Designing a minibinder against a Pacificimonas chaperone domain protein

The target is a ubiquinol-cytochrome c chaperone domain-containing protein from Pacificimonas, possibly just one domain of it.

Target sequence: MPFLSRRKPNEIAEAAAALYRDVVEKARRPEWYREGNVPDTVDGRFDMVALMLSLLLLRLETIEGRSSHRLGVLLTERFVDDMDSSLRTIGIGDMAIGKQVGRTLSALGGRLGAYRDAFRQGTGLRRALNRNVYRGEADAETLEWMAERVREEVLRLGQISDQAFLSGEAA

Starting binder: DAEEALKYFKKNKDKILKRLGLSDDEFEALHDFFRRFIDGFADFDDDDDDDDDEEALKTLLKFLEYILGV

All structures and binding outcomes here are computed predictions, not measurements.

1. L20A/E55S is a poorer predicted binder than the starting design, which remains the template. The binder's Leu20, in helix 1, rests against target Lys99 and Gly102, while its Glu55 has no stable partner. The variant cannot be placed confidently, perhaps because alanine is too short to replace the leucine.

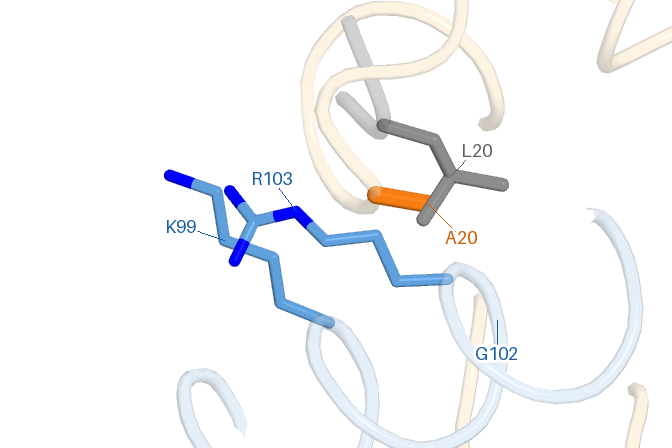
L20A beside target Lys99, Gly102 and Arg103, with the old side chain gray, the new one orange and the target's residues blue. These views use one predicted model apiece and draw its polar contacts as dashes; the text counts only contacts that most of the models share.

2. With F33D/R36H, predicted affinity falls sharply and no reliable pose emerges. In the binder's helix 2, Phe33 lies against target Thr76, Leu108 and Leu112, whereas Arg36 only grazes target Glu61. Putting a charge on that greasy patch is the likelier problem.

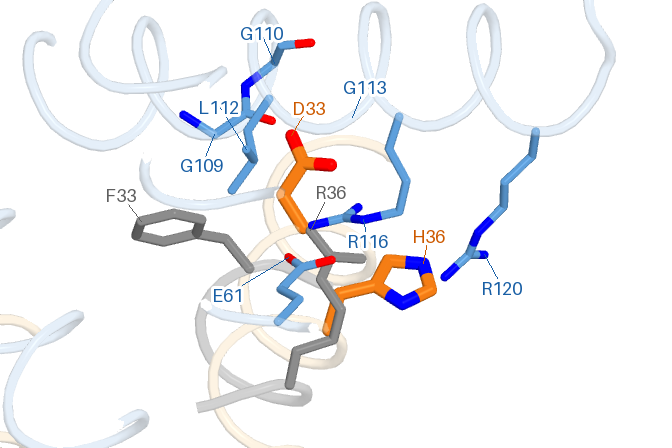
F33D/R36H laid onto the earlier pose, near target Glu61, Leu112, Arg116 and Arg120.

3. F44Y/D52E/Y66Q is predicted to bind better and becomes the template. In the binder's loop, Tyr44 keeps phenylalanine's contact with target Arg66 but loses Gly65. In helix 3, the longer Glu52 preserves the salt bridge to target Arg70 and also reaches Pro9, while Gln66 only brushes the target's Val101, where tyrosine had packed. The extra reach may help, as may new packing of binder Phe34 on target Leu105.

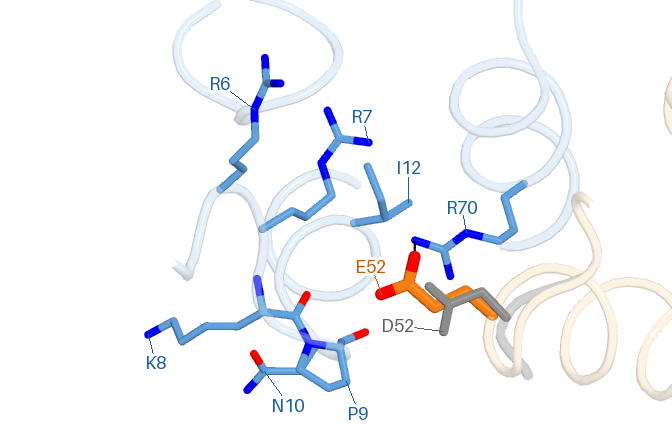
D52E with target Pro9, Arg70 and nearby residues.

4. R19S/D32E/Y44E makes a much poorer predicted binder. Ser19 scarcely reaches target Lys99, which arginine lay against, and Glu32 loses a faint contact with target Arg116. Glu44 lets go of target Arg66 despite their opposite charges, suggesting that the ring's packing matters more here.

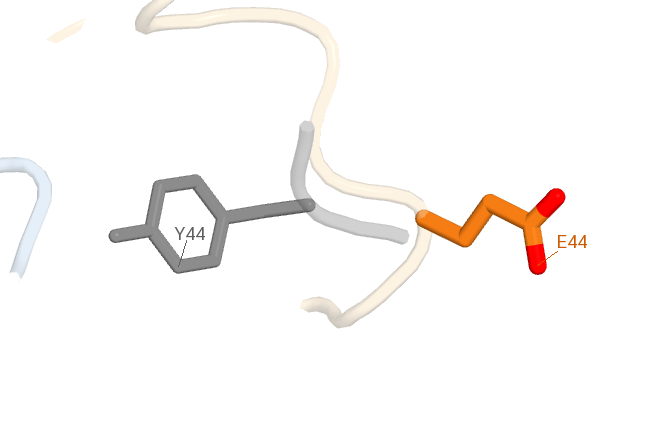
Y44E, with the old binder laid onto the new pose and no target residue close enough to draw.

5. The modelled interface deteriorates badly with F33Y/E52Y, leaving no trustworthy pose. The binder's Phe33 sits among target Leu105, Leu108 and Leu112, where an added hydroxyl may be hard to bury. Tyrosine at binder position 52 also removes the charge that paired with target Arg70.

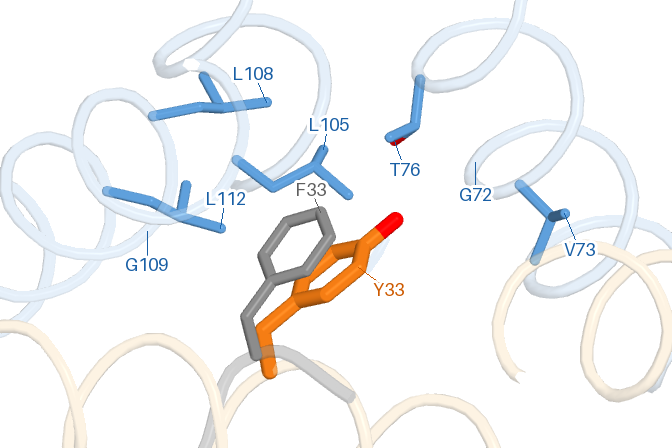
F33Y laid onto the earlier pose, among target Thr76, Leu105, Leu108 and Leu112.

6. Y44A/T59Y is predicted to bind far worse, and its placement is uncertain. Alanine removes the ring that lay on target Arg66. In the binder's helix 3, tyrosine may be too large for threonine's spot against target Val73 and Glu77.

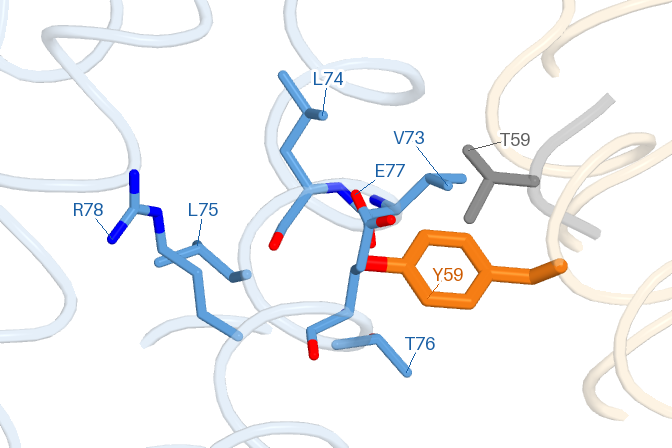
T59Y laid onto the earlier pose, near target Val73, Leu74 and Glu77.

7. For R19K/D48R, predicted affinity drops steeply, with no dependable pose. The binder's Arg19 had leaned on target Lys99, and its loop residue Asp48 had skimmed target Arg66. Lysine keeps the charge at 19, so repulsion between the new Arg48 and the target's arginines is a plausible cause.

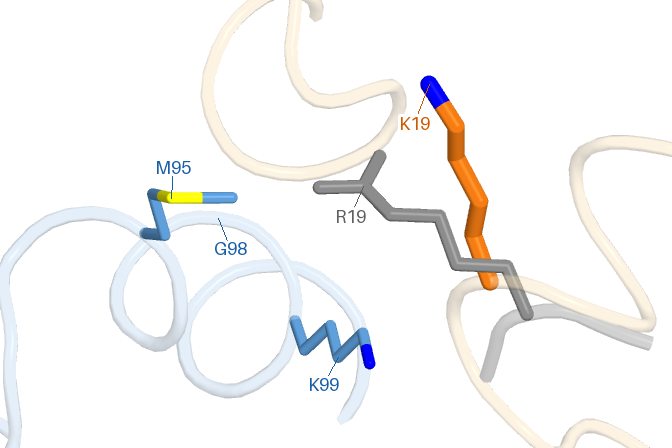
R19K laid onto the earlier pose, beside target Met95, Gly98 and Lys99.

8. L20H/F37Q is a better predicted binder and takes over as the template. His20 stays against target Lys99 but loses leucine's contact with Gly102 and a backbone hydrogen bond to Arg103. Gln37, in helix 2, only grazes target Gly72 and Val73, where phenylalanine had packed. Binder Tyr44 gains target His69, but the contacts do not really explain the improvement.

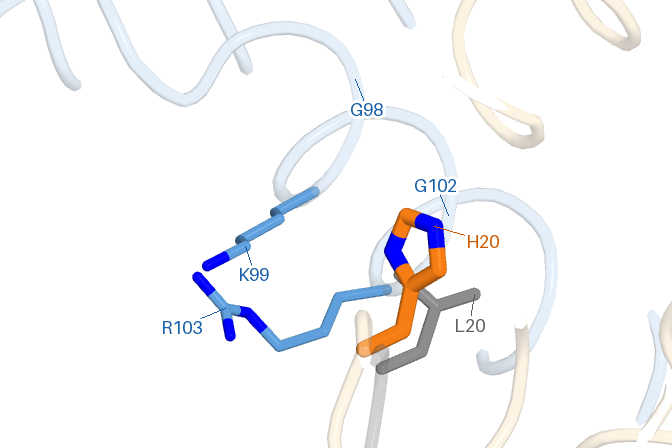
L20H beside target Gly98, Lys99, Gly102 and Arg103.

9. R19W/G40S is predicted to bind much worse and yields no confident structure. The binder's Arg19 and Gly40 only lightly touch target Lys99 and His69, respectively. Added bulk could crowd either site, but such faint contacts leave the cause unclear.

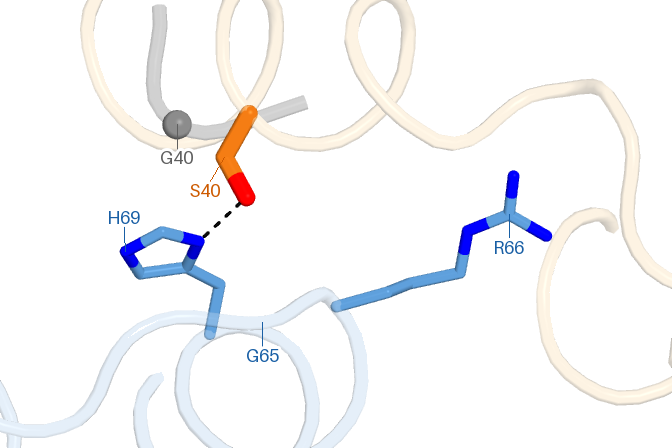
G40S near target Gly65, Arg66 and His69.

10. With A29D/T59V the modelled interface improves, and this variant becomes the template. Asp29, in helix 2, settles on target Gly110, which alanine hardly reached. Val59 keeps threonine's contacts with target Val73 and Glu77, and swapping a hydroxyl for a methyl plausibly suits the neighbouring valine. Binder His20 also gains target Gly98 and a backbone hydrogen bond to Arg103, so the credit cannot be assigned.

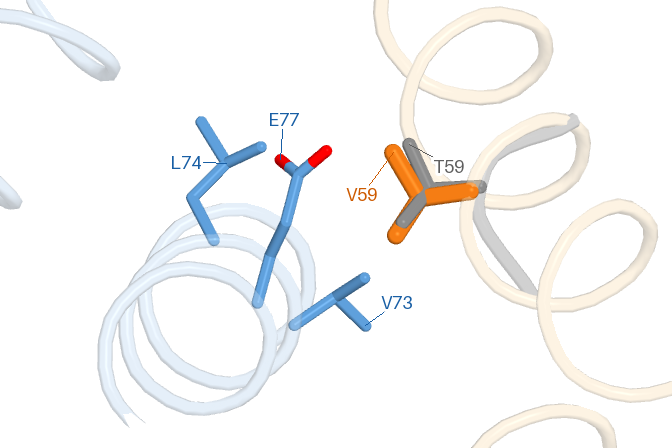
T59V against target Val73, Leu74 and Glu77.

11. H20L/K62R/F63M leaves predicted affinity about the same, so the template stays. Leu20 holds target Lys99 and Arg103 but not Gly98, and Arg62 preserves lysine's salt bridge to target Glu77. Met63 retains target Leu105 while losing phenylalanine's contacts with Glu77, Val80 and Val101. Either that packing is partly dispensable or the other substitutions compensate.

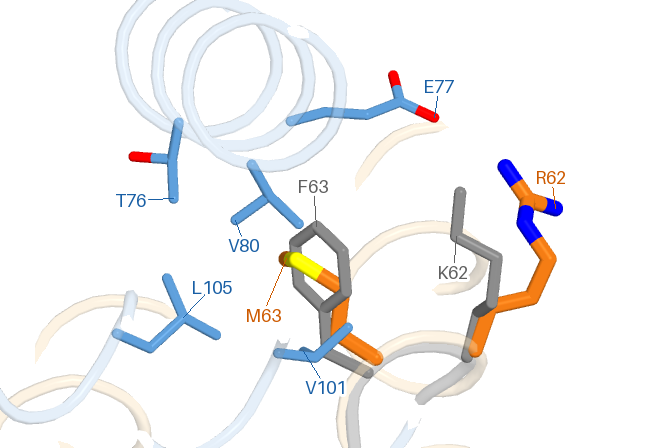
F63M/K62R near target Glu77, Val80, Val101 and Leu105.

12. R36E/F41Y is a far poorer predicted binder. Glu36 replaces a like-charge encounter with a salt bridge to target Arg116, which looks favorable. However, Tyr41 trades phenylalanine's packing on target His69, Arg70 and Val73 for a hydrogen bond to the Arg70 backbone, and binder Phe33 loses target Leu108 and Leu112. The new polar contacts apparently cannot repay the lost packing.

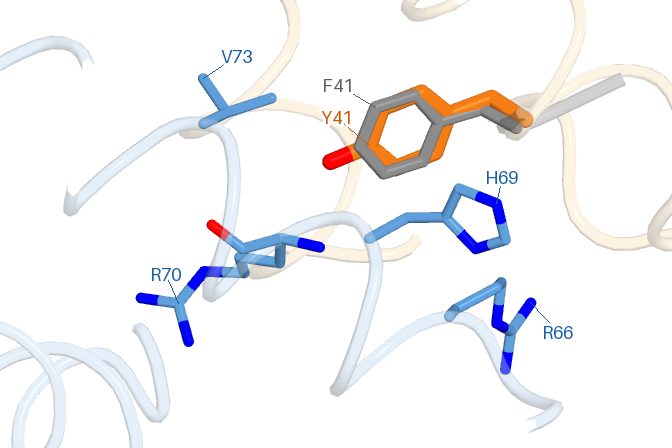
F41Y beside target Arg66, His69, Arg70 and Val73.

13. Predicted affinity falls a long way with D53W/V59Y. Trp53, in helix 3, gives up aspartate's salt bridges to target Arg66 and Arg70, and Tyr59 shifts from target Val73 to Leu74. Binder Phe33 and Phe34 lose target Leu108 and Leu105, respectively, suggesting that the bulky rings unseat helix 2 as well.

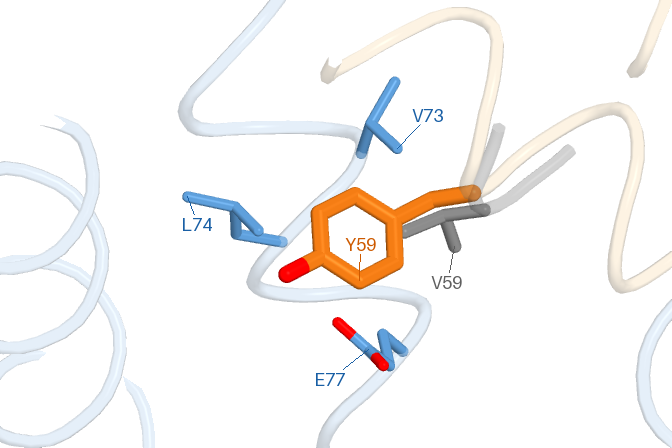
V59Y near target Val73, Leu74 and Glu77.

14. E55I/A56V/K62R is predicted to bind far worse. Ile55 has no steady partner, like the glutamate before it, and Arg62 still pairs with target Glu77. Val56 adds target Leu74 to alanine's contacts with Arg70 and Val73, but binder Phe41 loses target Val73 and binder Phe33 loses target Leu108. The branched side chain at 56 may act as a wedge.

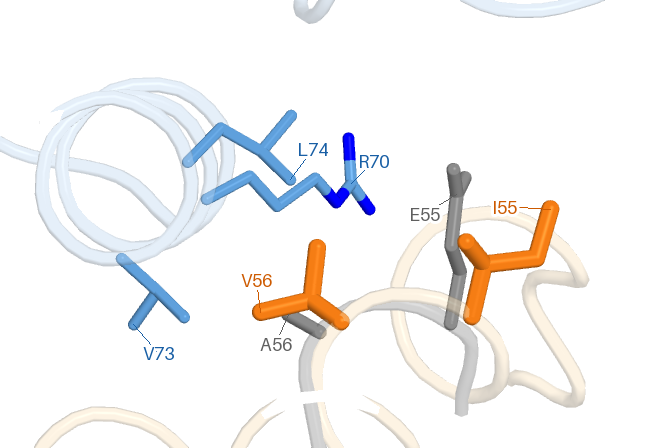
A56V/E55I near target Arg70, Val73 and Leu74.

15. With H20W/F41Q, the modelled interface deteriorates severely and no convincing pose remains. Tryptophan may not fit where histidine met target Gly98 and Lys99, and glutamine removes the ring that covered target His69, Arg70 and Val73.

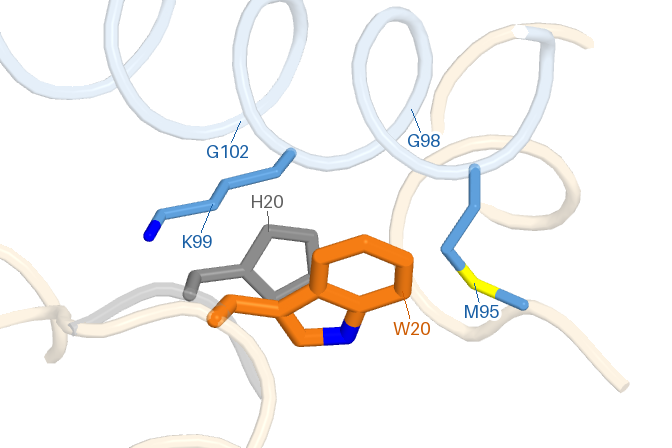
H20W near target Met95, Gly98, Lys99 and Gly102.

16. D49E/D51E is predicted to bind about as well as the template, which is retained. The binder's loop position 49 swaps glancing contacts with target Arg66 and Arg70 for one with Ser67, and position 51 has no steady partner either way. Keeping the charge at these peripheral sites probably explains the tolerance.

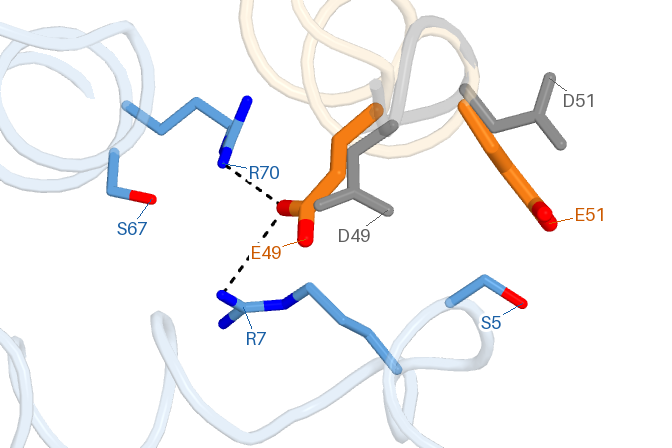
D49E/D51E near target Arg7, Ser67 and Arg70.

17. E52W/A56F is a much poorer predicted binder. Trp52 lies along target Arg7, Lys8 and Pro9 but forfeits the Arg70 salt bridge. Phe56 reaches target Pro9, Ile12 and Leu74 while losing Val73. The added surface seems a poor exchange for the charge pair and alanine's close fit.

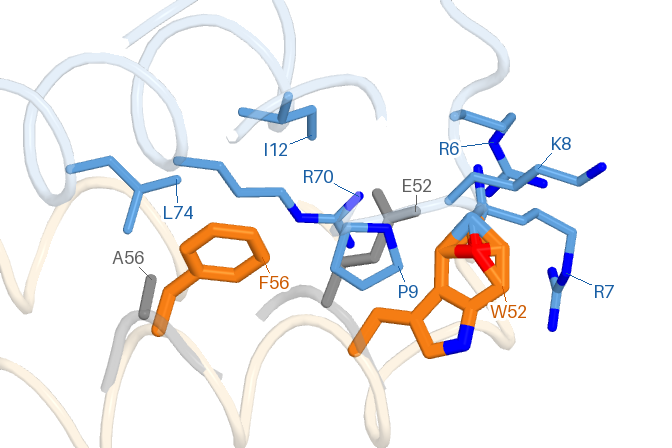
E52W/A56F among target Arg7, Lys8, Pro9, Ile12, Arg70 and Leu74.

The best design is variant 10, which carries L20H/A29D/F37Q/F44Y/D52E/T59V/Y66Q. It has a confidently modelled interface and is predicted to bind far better than the starting design.

Final binder: DAEEALKYFKKNKDKILKRHGLSDDEFEDLHDFFRRQIDGFADYDDDDDDDEDEEALKVLLKFLEQILGV

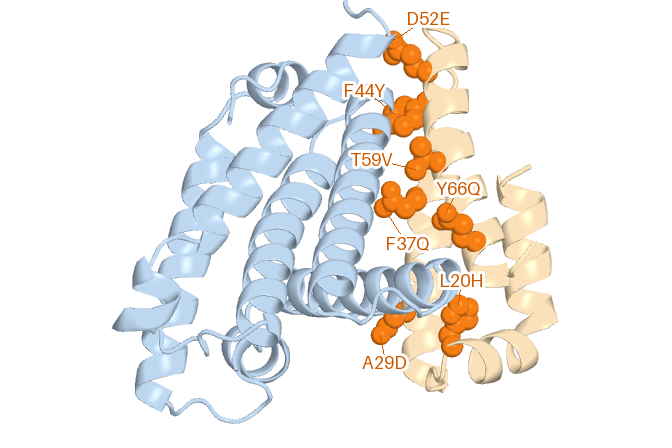
The final complex, with the target pale blue, the binder pale orange and side chains that differ from the start as orange spheres.

Since substitutions always came in groups, the preferences at single positions are inferences. The predictions favor a nonpolar core, with binder Phe33 against target Leu105, Leu108 and Leu112, and binder Phe41 against target His69, Arg70 and Val73. Every variant with a more polar replacement at either site fares much worse. Binder Leu30, Phe34 and Phe63 also cover target Leu105, although methionine appears tolerable at 63.

Around that core, the models favor acidic binder residues at 50, 52 and 53 to meet target Arg66 and Arg70, an aromatic ring at 44 against target Arg66, and lysine or arginine at 62 opposite target Glu77. Binder position 20 accepts a medium-sized histidine or leucine beside target Lys99, and no variant replacing binder Arg19 does well.

Near target Val73, the predictions favor small side chains: alanine at binder position 56 and valine at 59. They argue against adding bulk there, making the acidic loop more positive, or gaining a new contact at the expense of the core's packing.